The target was a nitroreductase family deazaflavin-dependent oxidoreductase from Alphaproteobacteria.

Target sequence: MSTPKFDDIPKDINALIAAHIKQYLTDPEAAHMWDARPVGLPGEATTLLLTTIGRKSGEPRHVPLLYVDDGDGYLIIGSKGGNVDHPVWFLNLQANPECEIRVGAPPIKARARVLEGDERARAWKKITDLHHVYAKYQARADRQIPVVRLEPIKE

Starting nanobody, numbered sequentially along the chain: QVQLQESGGGLVQPGGSLRLSCAASGRIDDIDPMSWFRQAPGKEREFVAVAGEPPYGAFYADSVQGRFTVSRDDAKNTVYLQMNSLKPEDTAVYYCAIRRGGFSPYDFSYWGQGTQVTVSA

The two are predicted to dock like this:
Amino acid sequence: MSTPKFDDIPKDINALIAAHIKQYLTDPEAAHMWDARPVGLPGEATTLLLTTIGRKSGEPRHVPLLYVDDGDGYLIIGSKGGNVDHPVWFLNLQANPECEIRVGAPPIKARARVLEGDERARAWKKITDLHHVYAKYQARADRQIPVVRLEPIKE
Amino acid sequence: QVQLQESGGGLVQPGGSLRLSCAASGRIDDIDPMSWFRQAPGKEREFVAVAGEPPYGAFYADSVQGRFTVSRDDAKNTVYLQMNSLKPEDTAVYYCAIRRGGFSPYDFSYWGQGTQVTVSA
């Protein structure tokens, strides 16, 4: 029996992701709160839908993510469970930092910014205070896990 | 590299009990949530229980709360699902999984092969 890689998502999980994306695209208020118990967190967690431009295809790509509020922006993490490879959405944002986000609401335009230095350190502390497991993922990773701030663009 | 192997499934009468085991090869840290999911014929895979990260402990789907208990034996790299007061609607293939995702709610990286539980009169 082969060991699955991090990118090997079973078909039934893809169906769950597709259903959450569909719900976010049609009813973002309903899709915003998610039952986080399957990931070991108590109760409901907020999600956003991130839409990036595929770096290879040029087509829009949707991914539902947990996030942390940070003033007028939103924090997301490229941890991939401590895997050496970055998530595809992060690679897409590196190629094109312009994106759309749905935060329980219709889409707004945003720009991704990879946090560095003291700003990253403060964000990382905020994130790990809420989700302790990410400190352990960082300890496993042979790279610094990127913290990305999604910043709404004024009309 | 983690491989997961479920065992303990079988045929049981309503009201009966089963104990599922999920053994992991390789080392599992105490912070790696180990979850049970199930899939009934014609339905999507659904969450059952998780041995969550400290300090949060275990969590259960509403449909099994009070009847199922998840536990871990970290020395044996094993998680258990004690299923009591079984009902026909509990019939499914039961899967264990380890969460090693990023900020995605569906980021489970390793899955077992599944074990069949059948509850019938």
């Amino acid at each position: 029996m082969s060991t699955p890689k991090f990118d090997d998502i079973p078909k039934d999980i893809n169906a769950l992701i597709a259903a959450h994306i569909k719900q976010y695209l049609t009813d973002p208020e309903a899709a915003h709160m998610w039952d986080a118990r399957p990931v070991g967190l108590p109760g409901e967690a907020t999600t956003l839908l991130l839409t990036t431009i595929g770096r290879k295809s040029g087509e829009p790509r949707h991914v539902p993510l947990l996030y942390v509020d940070d003033g007028d922006g939103y924090l997301i993490i490229g941890s991939k469970g401590g895997n050496v490879d970055h998530p595809v959405w992060f690679l897409n944002l590196q190629a094109n930092p312009e994106c759309e986000i749905r935060v329980g609401a219709p889409p707004i335009k945003a720009r991704a910014r990879v946090l560095e230095g003291d700003e990253r350190a403060r964000a990382w502390k905020k994130i790990t205070d809420l989700h302790h497991v990410y400190a352990k993922y960082q300890a496993r990773a042979d790279r610094q896990i990127p913290v990305v701030r999604l910043e709404p663009i004024k009309e | 590299q983690v491989q997961l192997q479920e065992s303990g499934g079988g045929l049981v009468q309503p009201g009966g009990s089963l104990r599922l085991s999920c053994a992991a090869s390789g080392r599992i840290d105490d912070i790696d949530p180990m979850s049970w999911f199930r899939q009934a014929p014609g339905k999507e895979r659904e969450f059952v229980a998780v041995a969550g990260e400290p300090p949060y402990g275990a969590f259960y789907a509403d449909s099994v709360q009070g009847r199922f208990t998840v536990s871990r034996d970290d020395a044996k790299n094993t998680v258990y699902l004690q299923m009591n007061s079984l009902k026909p609607e509990d019939t499914a293939v039961y899967y264990c999984a380890i969460r090693r995702g990023g900020f995605s709610p569906y980021d489970f990286s390793y899955w077992g092969q599944g074990t069949q539980v059948t509850v019938s009169a």

All structures and outcomes here came from computer predictions, and none was measured in an experiment.

## Mutant 1: D32S, F59I

With D32S in CDR1 and F59I in CDR2, predicted binding was about the same, so the starting design remained the reference. Serine gave up the salt bridge from D32 to target R140 and only grazed target Y137. Isoleucine kept the contact F59 had made with target R37 and also reached G40, L41 and P42 in that loop. The gain may have offset the loss.

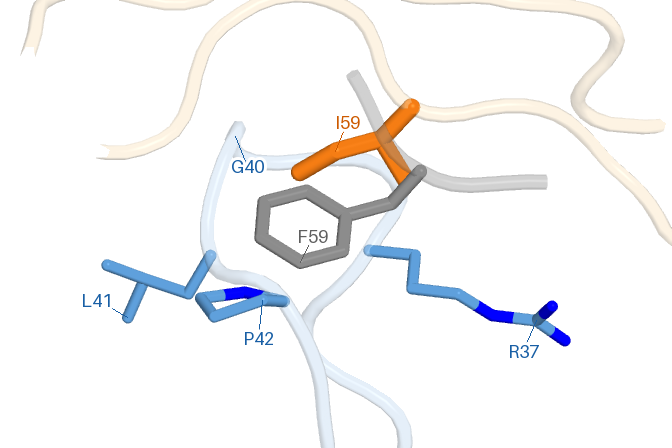
F59I beside target R37, G40, L41 and P42, with the old side chain gray, the new one orange and the target's residues blue. Only one of the repeated predictions is pictured each time, with dashes for its possible hydrogen bonds; some don't hold up in repeat predictions, and the text doesn't count them.

## Mutant 2: Y56A, Y106P, F108M

Y56A in CDR2, with Y106P and F108M in CDR3, was predicted to be tolerated, and the reference stayed. Alanine still rested against target L41 and P42. Y106 had nestled among target L16, I17, H20, W34 and P64 and hydrogen-bonded to H20, whereas proline merely brushed N14. Position 108 moved from target V39 to N83. The binder settled differently, and new contacts with target I9, I13 and R140 perhaps compensated.

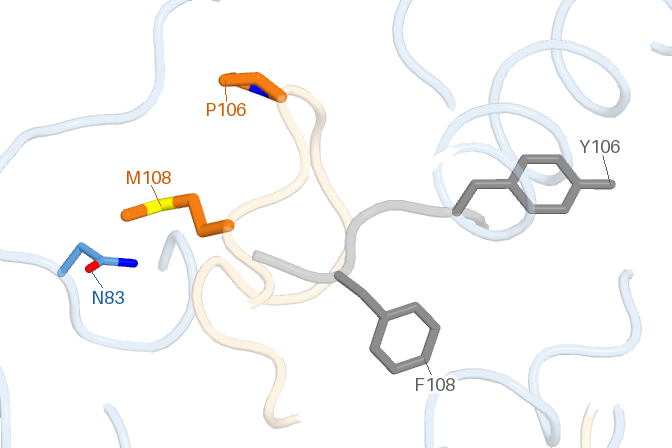
Y106P and F108M with target N83, the old binder overlaid on the new pose.

## Mutant 3: S35E, F103I, S109H

Combining S35E in CDR1 with F103I and S109H in CDR3 gave a poorer predicted binder. Both serines had been marginal to the interface, while F103 had lain against target L66, Y67, V68, I76, I77, I127 and Y134, with a backbone hydrogen bond to L66. The mutant could not be placed reliably, so the responsible edit was unclear.

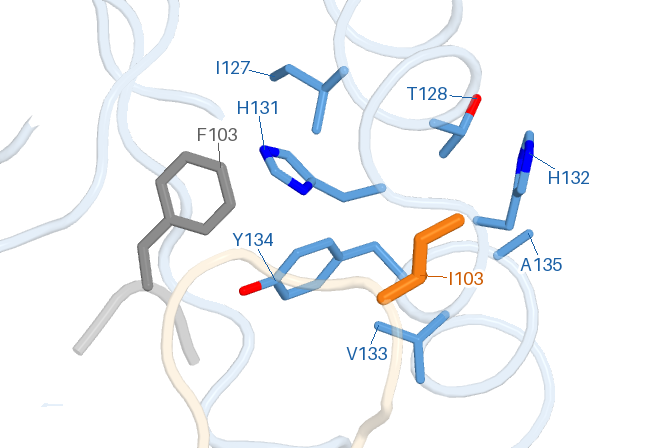
F103I overlaid on the earlier pose, near target I127, H131 and Y134.

## Mutant 4: D32E, F103D, Y106R

The modelled interaction got weaker with D32E, F103D and Y106R. Glutamate preserved the charge that had paired with target R140, but the other edits put charges where aromatic rings had met largely nonpolar surfaces. Burying a charge is costly, which may explain the result, although the new contacts were too uncertain to read.

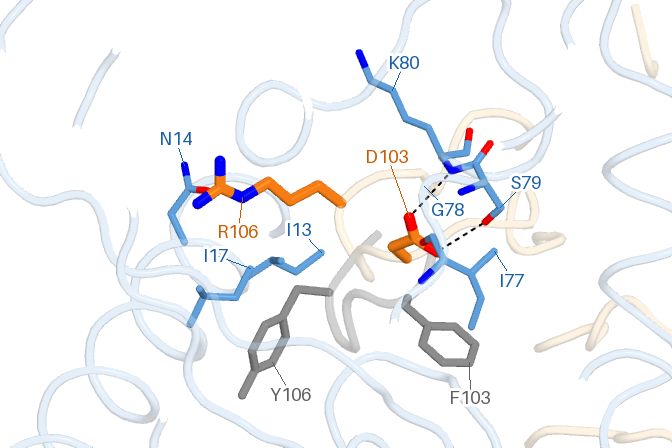
F103D and Y106R with target I13, I17, I77 and S79.

## Mutant 5: P55F, F59W

The CDR2 pair P55F and F59W ranked worse. P55 had only skimmed target H132, and F59 had leaned on target R37. No dependable binding mode emerged. Both edits added bulk, and phenylalanine also removed proline's backbone restraint, so crowding or a reshaped loop was plausible.

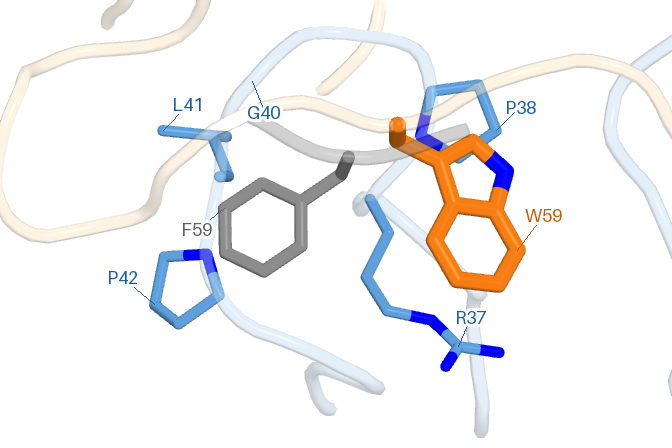
F59W beside target R37, P38, G40, L41 and P42.

## Mutant 6: F59L, Y106L

F59L with Y106L was predicted to be damaging, and left the binder's placement uncertain. Leucine could not reproduce the hydrogen bond from Y106 to target H20, or the flat ring that F59 had offered target R37. Yet both rings had been replaced without penalty in mutants 1 and 2, so their loss alone did not explain this.

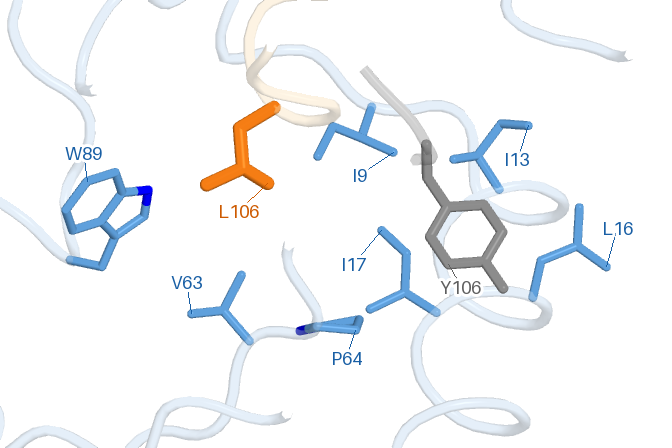
Y106L overlaid on the earlier pose, near target I13, L16, I17 and P64.

## Mutant 7: G102N, F103L

Predicted binding was weaker after G102N and F103L in CDR3. The backbone of G102 had hydrogen-bonded to target Y134, next to the hydrophobic patch occupied by F103. Leucine kept that nonpolar character, but asparagine may have needed more room than the site offered. Without a trustworthy structure, this remained a guess.

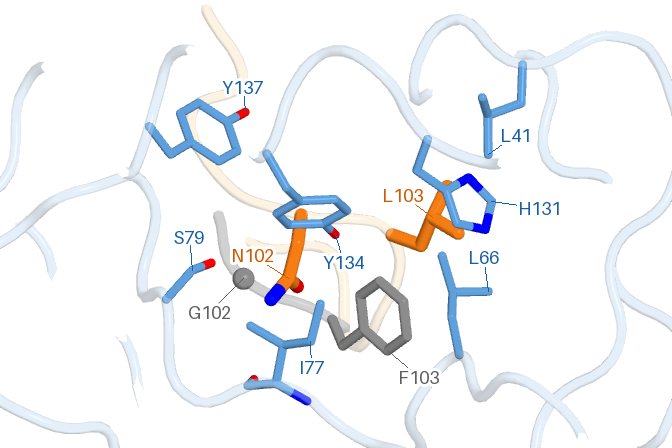
F103L and G102N overlaid on the earlier pose, near target L66, I77 and Y134.

## Mutant 8: G101K, Y106G, F108L

G101K, Y106G and F108L together made a poorer predicted binder, with no clear docking position. G101 had sat loosely by target S79, G81, Y134 and Y137, and lysine brought a long, positive side chain to a region near target K80 and R140. Glycine removed the ring that had met target W34 and P64, and leucine replaced the one against target V39. Any of these could have contributed.

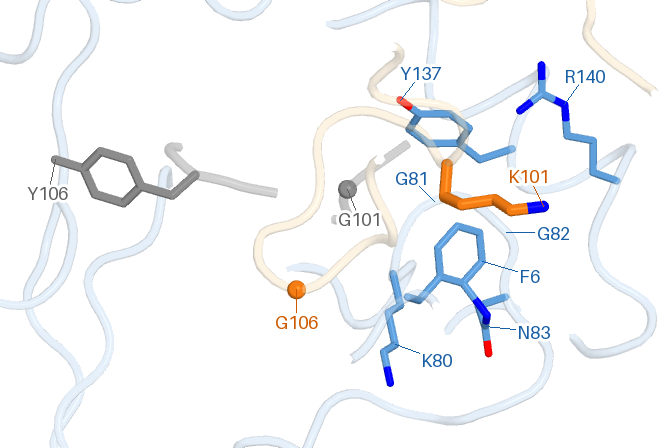
Y106G and G101K overlaid on the earlier pose, with target K80, G81, Y137 and R140.

## Mutant 9: I31E, V50Y, G102M

The mutant carrying I31E, V50Y and G102M ranked worse. I31 in CDR1 had touched target V133 and K136, V50 in CDR2 had lain against target G40, and G102 had bonded to target Y134. The edits charged the first site and enlarged the others, possibly spoiling close fits, but the modelled complex was too doubtful to confirm it.

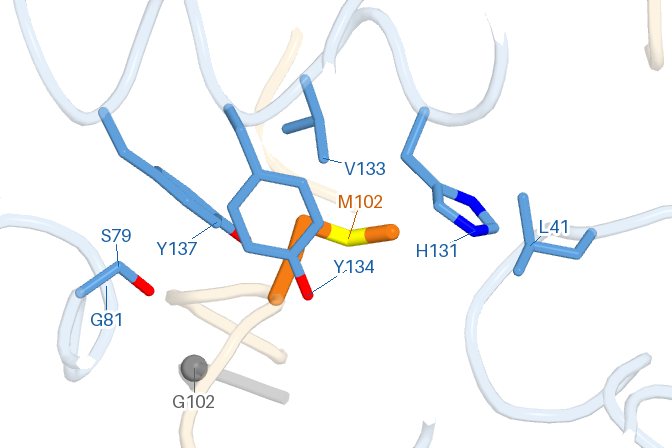
G102M overlaid on the earlier pose, near target S79, Y134 and Y137.

## Mutant 10: R100D, G101S

With R100D and G101S in CDR3, the modelled interaction got stronger, and this mutant became the reference. R100 had made a backbone hydrogen bond to target G81, but held its positive charge near target R140. Aspartate formed a salt bridge with R140 instead and contacted target Y137, while S101 lightly touched target S79, K80 and G81. The binder repositioned, with its R27 now meeting target R140 and its D29 losing the salt bridge there. Turning repulsion into attraction was the likeliest benefit, though neither edit was tested alone.

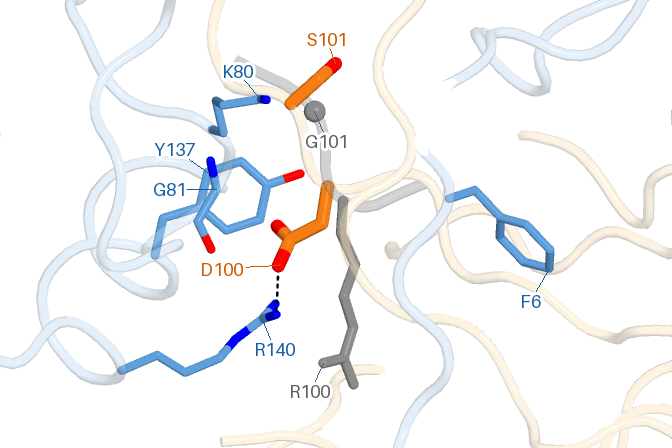
R100D and G101S with target K80, G81, Y137 and R140.

## Mutant 11: G102Y, F103R

Adding G102Y and F103R to the new reference was predicted to be damaging. A large ring replaced the glycine bonded to target Y134, and a charge replaced the phenylalanine against target L66, I76 and I77. No convincing complex was obtained, but crowding and a buried charge were both reasonable suspects.

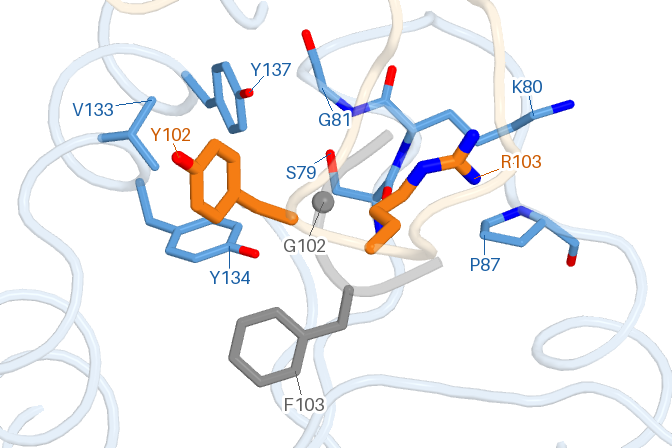
F103R and G102Y overlaid on the earlier pose, near target S79, Y134 and Y137.

## Mutant 12: G52A, G102D

Predicted binding was far weaker with G52A and G102D. G52 in CDR2 had scarcely reached target G40, and G102 had made its backbone bond to target Y134. The mutant's position was unresolved. Aspartate may have fitted poorly in a confined spot, or either glycine may have allowed a backbone shape that its replacement disfavored.

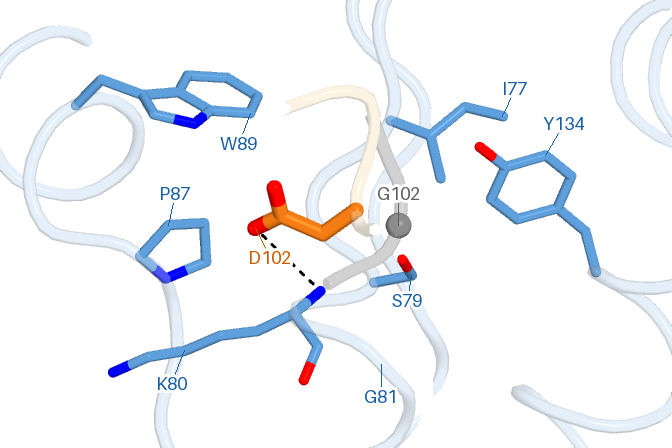
G102D with target I77, S79, W89 and Y134.

## Mutant 13: G102S, F103S

G102S with F103S gave a better predicted binder, which took over as the reference. S102 lost the bond to target Y134 and lay lightly against target I77, G78, P87 and W89. S103 gave up much of the ring's hydrophobic contact, but touched target L65 and I76, kept the backbone bond to L66 and added one to I77. Its hydroxyl also bonded to the backbones of both L66 and I77.

Small polar side chains seemed to let the loop pair closely with these target strands. That would fit the poorer results with larger replacements at both positions, although the serines were only tested together.

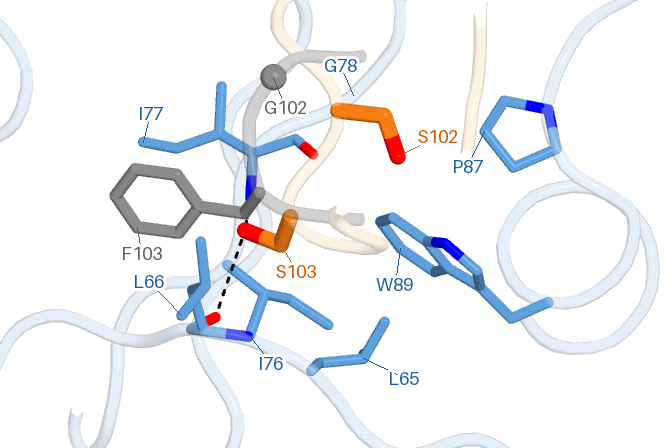
F103S and G102S with target L65, L66, I76, I77 and G78.

## Mutant 14: R27K, D29N, S104Y

R27K and D29N in CDR1, with S104Y in CDR3, were predicted to be advantageous, and all were carried into the reference. R27 had made a backbone hydrogen bond to target R140. K27 bonded to target K80 instead, lay against R140 and formed a salt bridge with target D142. N29 kept the contact with target K136 and added Y137. Where S104 had only grazed the target, tyrosine rested on V63 and L65. The new charge pair and fuller hydrophobic contact probably helped, in unknown proportions.

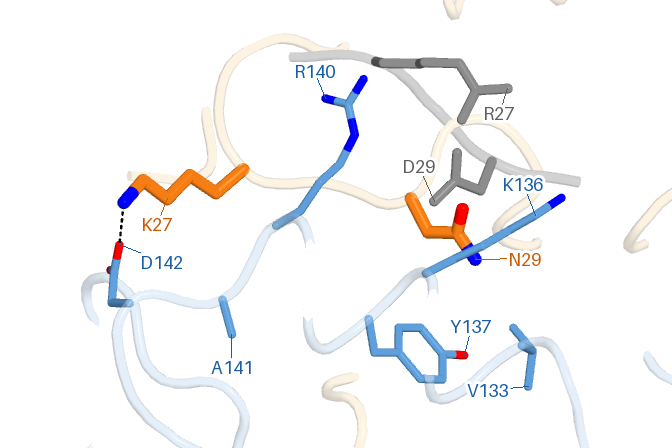
R27K and D29N with target K136, Y137, R140 and D142, the old binder overlaid on the new pose.

## Mutant 15: I28L, D107Y

I28L in CDR1 with D107Y in CDR3 ranked far worse, and the reference stayed. D107 had hardly met target P87, while tyrosine contacted V84 and P87 and bonded to the backbone of D85. However, position 28 lost its backbone bond to target R140, K27 lost its salt bridge to target D142, and N29 left target Y137. A loosened CDR1 may have outweighed the gains, though the contacts did not fully explain so large a drop.

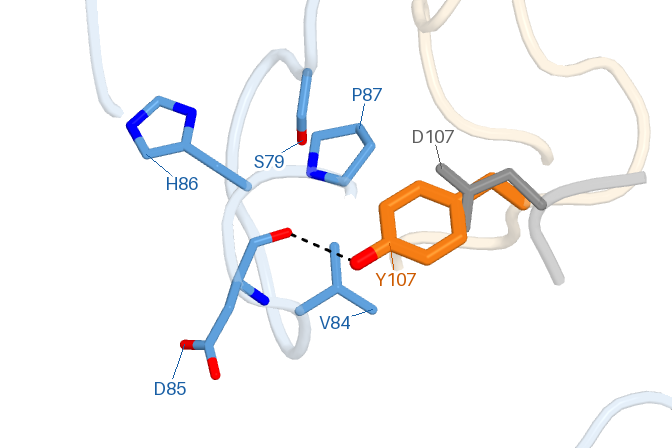
D107Y with target V84, D85, H86 and P87.

## What this target wants

Mutant 14 was the best design overall, combining R27K, D29N, R100D, G101S, G102S, F103S and S104Y. It ranked far better than the start, and its interface was predicted with confidence.

Final sequence: QVQLQESGGGLVQPGGSLRLSCAASGKINDIDPMSWFRQAPGKEREFVAVAGEPPYGAFYADSVQGRFTVSRDDAKNTVYLQMNSLKPEDTAVYYCAIRDSSSYPYDFSYWGQGTQVTVSA

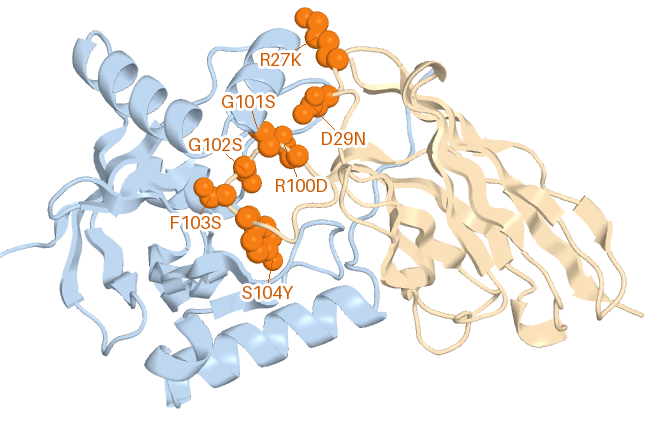
The final complex, with the target pale blue, the binder pale orange and side chains that differ from the start as orange spheres.

The predictions favored a small, polar stretch at CDR3 positions 100 to 103. Aspartate was preferred to arginine at 100, where it finally bonded to target S79 and K80. Serines suited 101 to 103, with S103 hydrogen-bonded to the target backbone at L66 and I77. Beyond that stretch, the favored design used rings on hydrophobic surfaces: Y104 on target V63 and L65, P105 on W34, Y106 among I13, L16, I17 and W34, and F108 on I13 and V39. Y106 and F108 were replaceable in one repositioned mutant.

In CDR1, the predictions favored lysine at 27 near target D142, isoleucine at 28 with its backbone bonded to target R140, and asparagine at 29 beside target K136 and Y137. CDR2 covered target R37 to P42, and binder framework residues F37, R45 and W111 held the target's N-terminal region.

The predictions argued against anything larger than serine at 102, charged or aliphatic replacements at 103, and new contacts gained at the expense of CDR1's hold. Every mutant carried several edits, so these preferences were firmer for the combinations than for any single residue.